Side-chain replacements in a minibinder against an actinomycete hydrolase

A glutamate on a helix, its negative charge set beside a patch of leucine and valine, was the most distinctive residue of the site. The site also took in a neighbouring strand, some loops and a second helix. The target was an AB hydrolase-1 domain-containing protein from Actinomycetes, and the sequence used may represent one domain of it.

Target sequence: MPIRRRCEETRATWFERIVTRGGVRLSCRDWGGCGRPVVLLHGLAGHAGEWDTLAGALSPRYRVIAVDQRGHGASERFPREVSRAAYVADVVAVLDQLALHRPVLVGQSLGGHTAMLTAAAHPHLAHALVLVEAGPGGPNPRVQAEIGGWLDAWPTPFPSRESAVEFLGGGLVGEGWAAGLEERDGWWPCFDREIMVASLAEIAQRSFWDEWARITCPVLTVLGQSGIISPQESETMLRRLPVATAASVPGAGHDVHLERPAVLRHLIQEFLEENAAPRGPARRPGRGRDRGPGRLRGGGRHLQPPPPA

Starting minibinder, 65 residues: MKEEIIEFIAELLSDYIGKPFNKKQEKKAFKKLRKKMKLPDEPYFRFNNEILKEFKKLLKEEAKK

The two are predicted to dock like this:
Amino acid sequence: MPIRRRCEETRATWFERIVTRGGVRLSCRDWGGCGRPVVLLHGLAGHAGEWDTLAGALSPRYRVIAVDQRGHGASERFPREVSRAAYVADVVAVLDQLALHRPVLVGQSLGGHTAMLTAAAHPHLAHALVLVEAGPGGPNPRVQAEIGGWLDAWPTPFPSRESAVEFLGGGLVGEGWAAGLEERDGWWPCFDREIMVASLAEIAQRSFWDEWARITCPVLTVLGQSGIISPQESETMLRRLPVATAASVPGAGHDVHLERPAVLRHLIQEFLEENAAPRGPARRPGRGRDRGPGRLRGGGRHLQPPPPA
Amino acid sequence: MKEEIIEFIAELLSDYIGKPFNKKQEKKAFKKLRKKMKLPDEPYFRFNNEILKEFKKLLKEEAKK
């Protein structure tokens, strides 16, 4: 993959959108289109460009928005707040300001955690939820020290882009990670180490099983064969939310979106086709309930369009 | 489906159930699960709580042999 999706080898297929919330600037990659919105949320220390291959493949059918979350990428690097609630409120602001109604929320790792909490806090907001290597488990009391140590081991600035690719895993994984670096007097991350560690404080201290159980939209959880979500956590997720489904991807680790983007695309498209608008054989009495005020009020009242300029 | 992928998925599902079964029992139970529930022959495996419950039942039946 090229480092820059806007490189001379391919025409640009996205443009930047800026969403500001409480003084925090959020940079989004808008892939255009008029289909159902799909919002893509990267993991900790990641960036919106990790989604470029998947987003390009989805954009013929969907309006794809990939977000640089607070503290990451081209967004505000030093936000004053990095609570889970702050990450969630940012997603809501992106949806509201870009007029993204009933989106599919797709998140990897910390971004999956953000997407999960958004769906739990706003039960009629999302059309569907896709988690990639993410779960509600906890407490994880060592996570801040472990991630801090991992970030401290990065030889920043990297002396070349090629050395960064090799260090960050090589191949497609290394290229995906390295695309998030900026060139100055060497190649630097677009995040602050202390902000990254601070963003994990709540996950270190508690679980989010109550939030998981409140989700009402369809859910797909995508797991790498060698990923970080334990079999026990995955079993608990399916048991506590029986409407959820899982998919295990052989040959993939934690970065499924970089390692197996074609498989992830297929899983997402298949899942969304299965959960499209009701078909003619919808023989359920729920058609009467679905035309009730809750759907109209929930969708319209939470995500009102911005006023005309 | 390649035999190694079958063994991988059978082992994966056994881990979710949390019971120690041997690989032969796991493989046989998964092959029966695929047929019984008409699961697709894909490079990944989709599952839900009902599939895990059925796999556990089939594993117990294999362990009795």
């Amino acid at each position: 993959m090229p480092i820059r999706r806007r490189c001379e080898e391919t025409r640009a297929t996205w443009f930047e959108r800026i969403v500001t919330r409480g003084g925090v600037r959020l940079s989004c990659r808008d892939w255009g289109g008029c289909g159902r919105p799909v919002v893509l949320l990267h993991g900790l220390a990641g960036h919106a460009g990790e989604w470029d291959t998947l987003a390009g493949a989805l954009s013929p059918r969907y309006r794809v928005i990939a977000v640089d979350q607070r503290g990451h990428g081209a967004s505000e690097r030093f936000p004053r707040e990095v609570s889970r609630a702050a990450y969630v409120a940012d997603v809501v602001a992106v949806l509201d300001q870009l007029a993204l109604h009933r989106p599919v929320l797709v998140g990897q790792s910390l971004g999956g955690h953000t997407a999960m909490l958004t769906a739990a806090a706003h039960p009629h907001l999302a059309h569907a939820l896709v988690l990639v290597e993410a779960g509600p488990g906890g407490p994880n009391p060592r996570v801040q020290a472990e991630i801090g140590g991992w970030l401290d081991a990065w030889p920043t600035p990297f002396p070349s882009r090629e050395s960064a690719v090799e260090f960050l895993g090589g191949g497609l994984v290394g290229e995906g990670w390295a695309a998030g670096l900026e060139e100055r007097d060497g190649w630097w991350p677009c995040f602050d180490r202390e902000i990254m560690v601070a963003s994990l404080a709540e996950i270190a201290q508690r679980s989010f099983w109550d939030e998981w159980a409140r989700i009402t939209c369809p859910v797909l959880t995508v797991l790498g064969q060698s990923g970080i979500i334990s079999p026990q956590e995955s079993e608990t997720m399916l048991r506590r939310l029986p409407v959820a489904t899982a998919a295990s991807v052989p040959g993939a680790g934690h970065d499924v979106h970089l390692e197996r983007p074609a498989v992830l695309r297929h899983l997402i498209q298949e899942f969304l086709e299965e959960n499209a608008a009701p078909r003619g054989p919808a023989r359920r009495p729920g058609r009467g309930r679905d035309r009730g005020p809750g759907r109209l009020r929930g969708g319209g009242r939470h995500l009102q369009p911005p006023p005309p300029a | 489906m390649k035999e190694e992928i079958i063994e991988f998925i059978a082992e994966l599902l056994s881990d979710y159930i949390g019971k120690p079964f041997n690989k032969k029992q796991e493989k046989k139970a998964f092959k029966k699960l695929r047929k019984k529930m008409k699961l697709p022959d894909e490079p990944y495996f989709r599952f839900n709580n009902e599939i895990l419950k059925e796999f556990k039942k089939l594993l117990k039946e294999e362990a009795k042999k």

Every structure and effect described here came from computational prediction, and none was measured.

In the starting design, a short binder strand paired with the target strand, with backbone hydrogen bonds from binder Phe45 to target Ser248 and from binder Phe47 to target Ala246. Binder Tyr44 and Arg46 both reached the glutamate, target Glu270. On the binder's first helix, Phe8 rested on target Gln225 and Tyr16 on target Glu235, while Asn49 and Leu52 of its third helix covered target Leu238. Each variant was built on the best design so far and compared with it.

The binder with F45K was predicted to be a weaker hit than the starting design. Binder Phe45 had paired with target Ser248, but the lysine variant could not be placed reliably on the target. Lysine has the same backbone groups, so the phenyl ring may have helped to hold the strand in shape. The replacement was dropped.

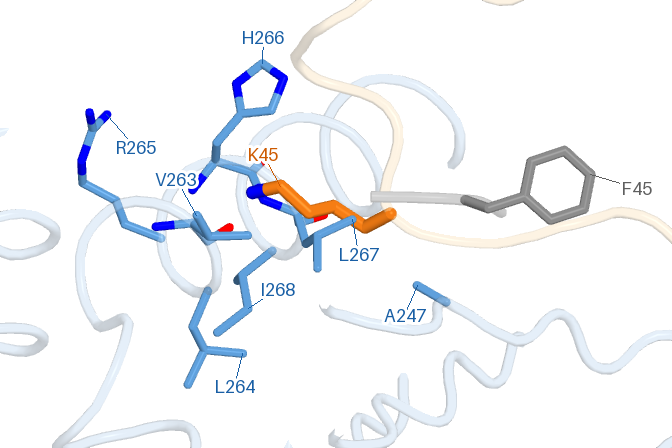
The F45K variant laid onto the earlier pose near target Ala247, Val263, His266 and Leu267, with the old side chain gray, the new one orange and target residues blue. Each close-up shows one of several predicted models, with close polar atoms joined by dashes; a bond that most other predictions lack is treated as absent in the text.

N48I greatly weakened predicted binding. Binder Asn48, in the loop after the strand, had rested against target Thr245, and with isoleucine no dependable arrangement of the complex emerged. Asparagine readily adopts turn conformations that are difficult for a branched residue such as isoleucine, which may explain the loss. Asn48 stayed.

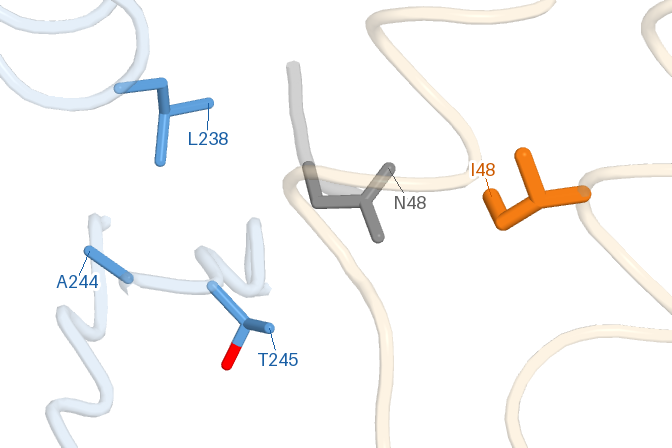
The N48I variant laid onto the earlier pose, beside target Leu238, Ala244 and Thr245.

The L12E+Y16K+N49E variant was expected to associate with the target about as readily as the starting design. In the binder's first helix, Leu12 had lacked a steady partner, whereas Glu12 hydrogen-bonded to target Ser248. Binder Lys16 exchanged the tyrosine's contact with target Glu235 for packing on Pro231 and a hydrogen bond to Ser234. In the third helix, Glu49 still lay against target Leu238 and also reached Arg239. The new polar contacts may only have repaid the cost of taking charged groups out of water, or the individual effects may have cancelled. None of the three was kept.

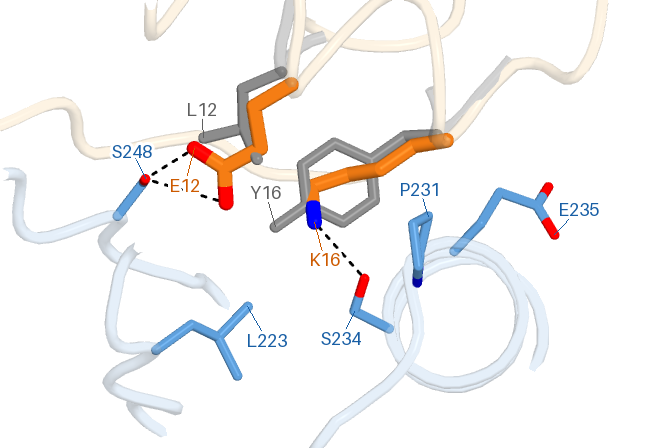
Y16K and L12E, with target Leu223, Pro231, Ser234, Glu235 and Ser248.

As a result of D15K, predicted affinity rose sharply. Asp15, in the binder's first helix, had made no lasting contact, and the lysine only grazed target Gln225 and Pro231. The binder shifted, however, bringing its Leu12 onto target Gln225 and its Tyr16 onto target Leu223, while its Tyr44 lost the hydrogen bond to target Glu270. The gain plausibly came from this reseating, perhaps helped by a positive charge better suited to a site bearing several glutamates. This variant became the best design so far.

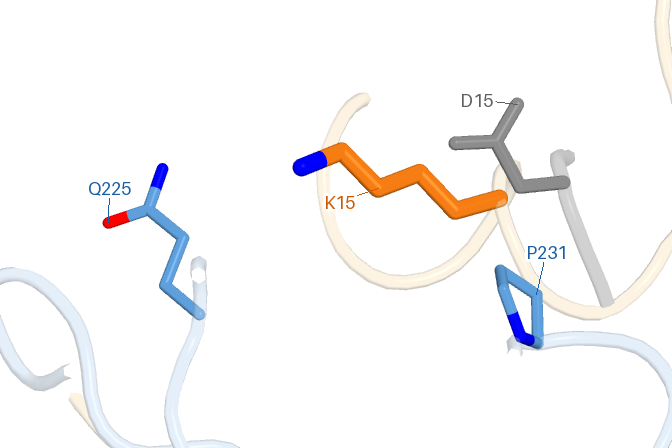
D15K, with target Gln225 and Pro231.

With Y16M added, the binder was a stronger predicted hit. Binder Tyr16 had touched target Leu223, Pro231 and Ser234, and methionine kept the latter two while trading Leu223 for Glu235. The binder moved again: its Ile5 met target Pro250, its Leu12 left target Gln225 and Ser248 for Pro231, and its Tyr44 recovered the bond to target Glu270, although its Leu52 parted from target Glu235. A flexible nonpolar chain probably fitted this target helix better than a rigid ring. Y16M was carried forward with D15K.

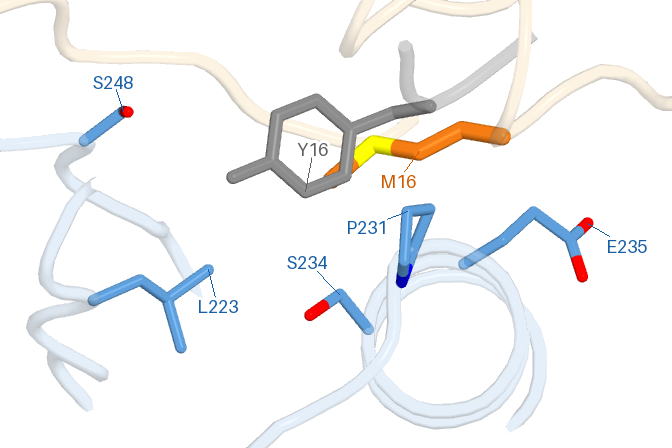
Y16M, with target Leu223, Pro231, Ser234, Glu235 and Ser248.

I5T had no appreciable effect on modelled binding. Near the start of the binder's first helix, threonine leaned on target Pro250 just as isoleucine had. This contact apparently did not require a wholly nonpolar side chain. Ile5 was retained.

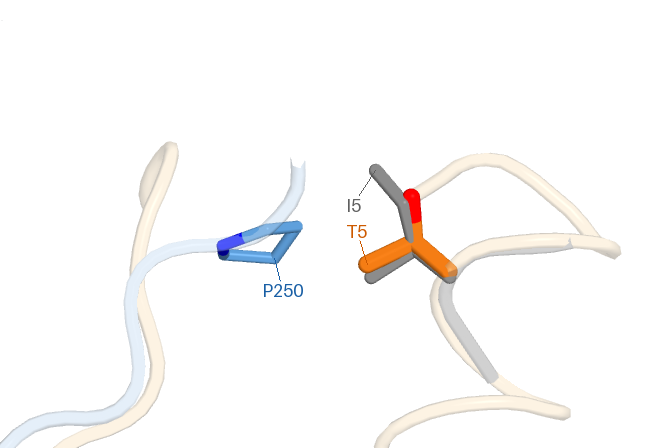
I5T, beside target Pro250.

The F8L+I9S+N49F variant was predicted to associate far less readily than the best design so far. Binder Phe8 had spanned target Gln225 and Pro250, but leucine reached only Pro250. Binder Ser9 lost the light touch of isoleucine on target Ser248 and Pro250, while Phe49 added target Arg239 to the existing contact with Leu238. Elsewhere in the first helix, Leu12 moved from target Pro231 to Gln225, Ser248 and Pro250, and Ile5 and Lys15 lost their proline partners. Smaller side chains may have unseated the helix, but no single replacement could be blamed. All three were discarded.

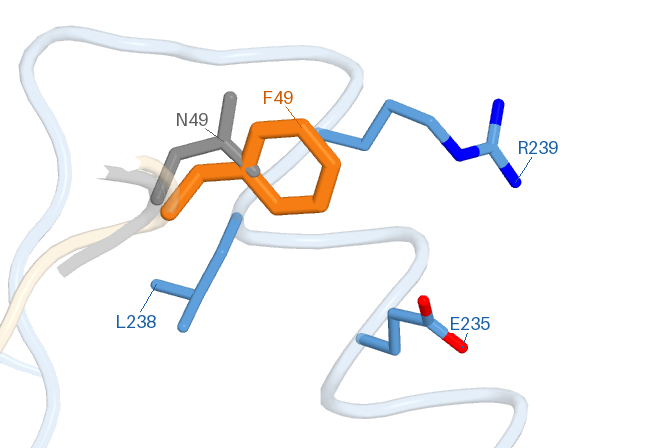
N49F, with target Glu235, Leu238 and Arg239.

As a result of R46N, computed affinity fell. From the binder strand, Arg46 had lain across target Leu267 and formed salt bridges with Glu270 and Glu274. The short, neutral asparagine merely brushed target Ala246, Ala247, Leu267 and Glu270. Arginine seemed suited to this spot because it offered both a hydrocarbon stem for the leucine and a charged tip for the glutamates, and it was kept.

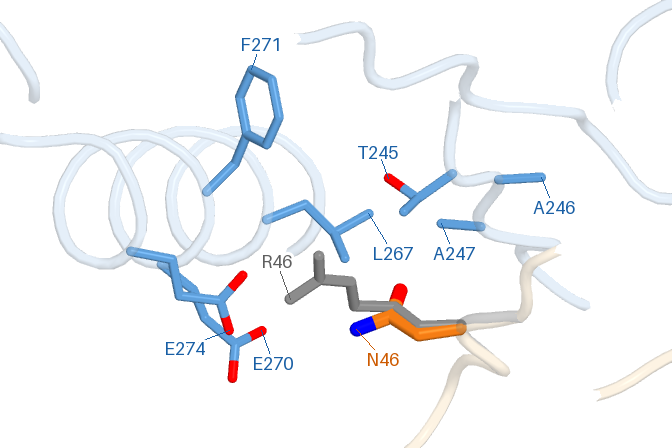
R46N, with target Ala246, Ala247, Leu267, Glu270 and Glu274.

The binder with I9L+Y44Q+F45Q was a far weaker predicted hit and had no well-defined position on the target. Binder Ile9 had only skimmed target Ser248 and Pro250, but Tyr44, in the loop before the strand, had covered target Val249, Val263, His266 and Leu267 and hydrogen-bonded to His266 and Glu270. Binder Phe45 had supplied the backbone bond to target Ser248. Glutamine can form hydrogen bonds but lacks a broad nonpolar face, so the loss of the adjacent rings was a likely cause, although the replacements were not separated. None was adopted.

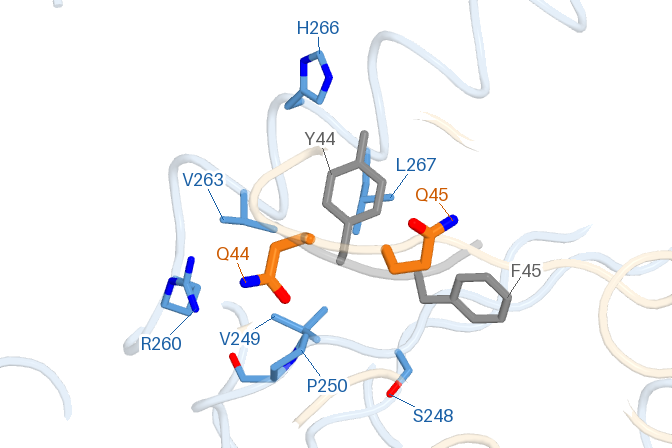
Y44Q and F45Q laid onto the earlier pose, with target Ser248, Val249, Val263, His266 and Leu267.

F45Y greatly weakened predicted binding. Tyrosine preserved the strand's backbone bond to target Ser248, yet neighbouring binder Tyr44 lost its packing on target Val249 and its bond to Glu270. Binder Ile5 also left target Pro250, while Leu52 regained target Glu235. Taken with the lysine result, this suggested that position 45 needed a fully nonpolar side chain, and that even an added hydroxyl could disturb its surroundings. Phe45 stayed.

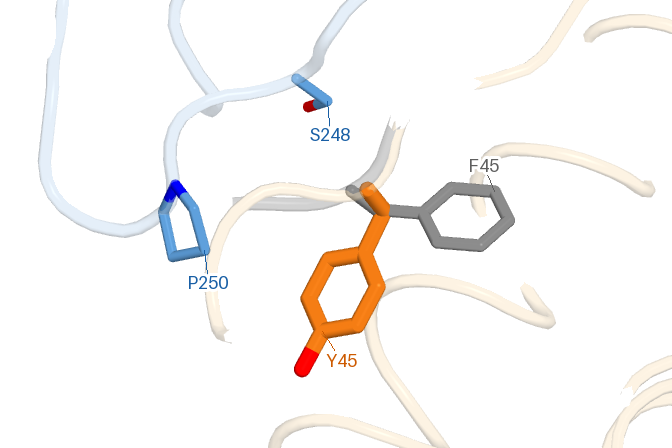
F45Y, with target Ser248 and Pro250.

The L12A variant was expected to associate much less readily than the best design so far. Binder Leu12 had rested on target Pro231, whereas alanine scarcely reached Ser248. Binder Met16 lost target Glu235, and new contacts from Ile9 to target Pro250 and from Phe47 to target Ala247 did not compensate. Since glutamate had been tolerated here, albeit with other replacements and in an earlier design, side-chain reach may have mattered more than strict hydrophobicity. Leucine was retained.

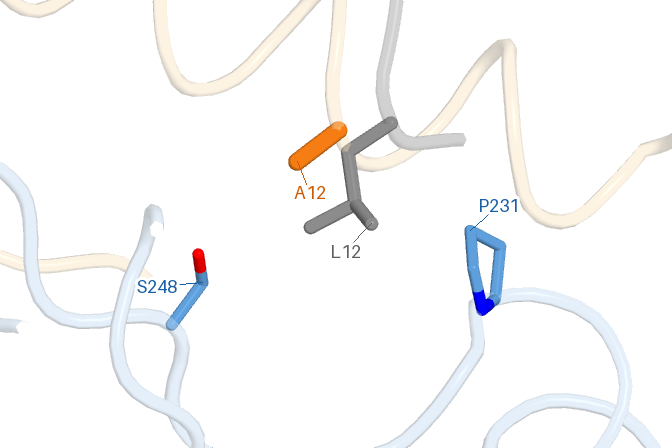
L12A, with target Pro231 and Ser248.

As a result of R46P, a great deal of predicted affinity was lost. The salt bridges to target Glu270 and Glu274 and the packing on Leu267 gave way to faint contact with Ala246 and Ala247. The binder shifted, pulling its Phe8 off target Pro250 and its Lys15 and Met16 off target Pro231, despite new contacts through binder Met1, Phe47 and Asn49. Like asparagine, proline removed the charge, and its constrained backbone probably distorted the strand as well. It was rejected.

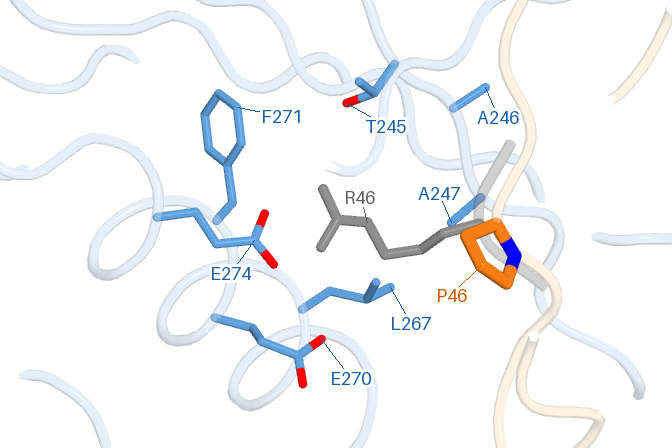
R46P, with target Ala246, Ala247, Leu267, Glu270 and Glu274.

The binder with I5D+F8Y+E42K was predicted to be a stronger hit than the best design so far. Binder Asp5 stayed against target Pro250. Tyr8 kept the ring's contacts with target Gln225 and Pro250 and added a hydrogen bond to Ser248. In the loop before the binder strand, Glu42 had placed a negative charge near target Glu270, and lysine turned this into a salt bridge, while binder Tyr44 gained packing on the same glutamate. The charge reversal and the new hydrogen bond were both plausible contributors, but neither was tested alone. All three replacements were carried forward.

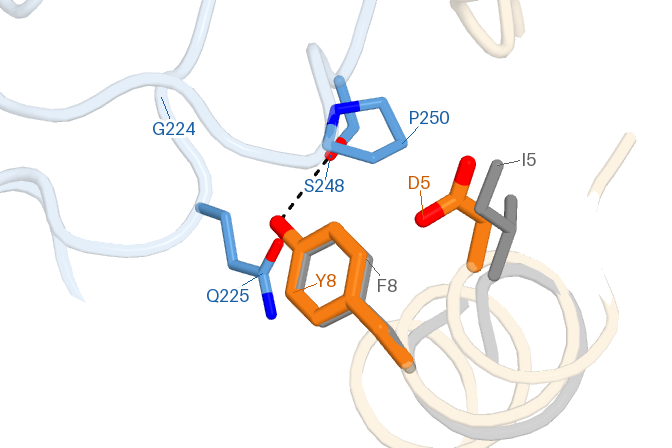
F8Y and I5D, with target Gly224, Gln225, Ser248 and Pro250.

K19I left modelled binding essentially unchanged. In the loop after the binder's first helix, neither lysine nor isoleucine held any steady contact with the target, which probably explained the indifference to so large a chemical change. Lys19 remained.

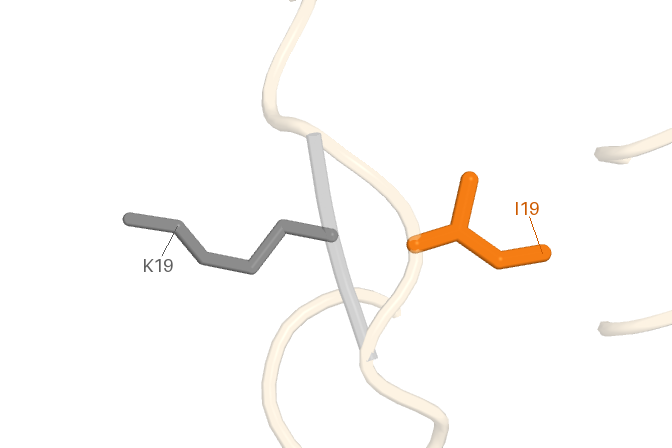
K19I, with no target residue close enough to be drawn.

The Q25E variant was predicted to associate less readily than the best design so far. Position 25, in the binder's second helix, had no persistent target partner before or after. Even so, binder Phe45 lost its backbone bond to target Ser248, and Tyr44 let go of target Glu270. Binder Lys42 and Tyr44 gained contacts with target His266, and Tyr8 settled against target Ser248. The contacts did not explain how a remote replacement caused these changes. Gln25 was kept.

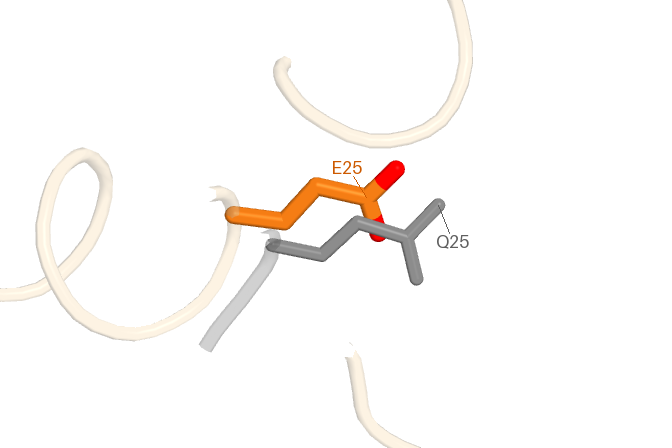
Q25E, with no target residue near enough to appear.

The best design overall carried I5D+F8Y+D15K+Y16M+E42K. It was predicted to bind far better than the starting design, and its interface was modelled with confidence.

Final sequence: MKEEDIEYIAELLSKMIGKPFNKKQEKKAFKKLRKKMKLPDKPYFRFNNEILKEFKKLLKEEAKK

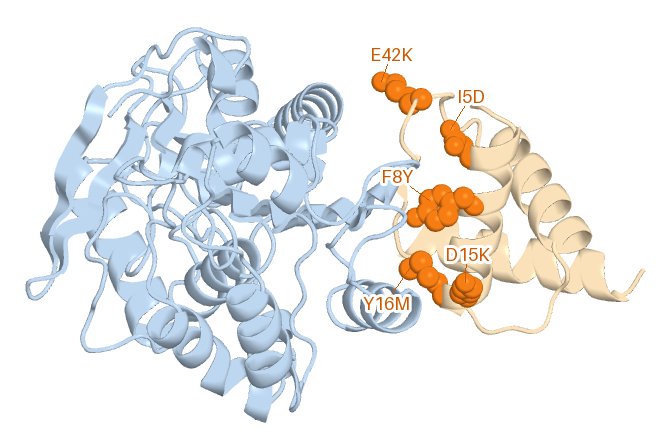
The whole final complex, with the target pale blue, the binder pale orange and the side chains that differ from the start as orange spheres.

The predictions favored a binder strand paired with target Ala246 and Ser248, with phenylalanine at position 45 and binder Phe47 resting on target Leu238. Around target Glu270, they favored tyrosine at binder position 44 to cover the adjacent nonpolar patch, arginine at 46 to bridge to Glu270 and Glu274, and, as part of a combined change, lysine at 42. Along the binder's first helix, they favored lysine at 15, flexible methionine at 16 and a side chain as long as leucine at 12, all against target Pro231. The best design also held an aromatic ring at position 8 against target Gln225 and Pro250, while position 5 tolerated polar residues. The changes to avoid were polar or charged groups at 45, short neutral residues or proline at 46, isoleucine at 48, alanine at 12 and glutamate at 25.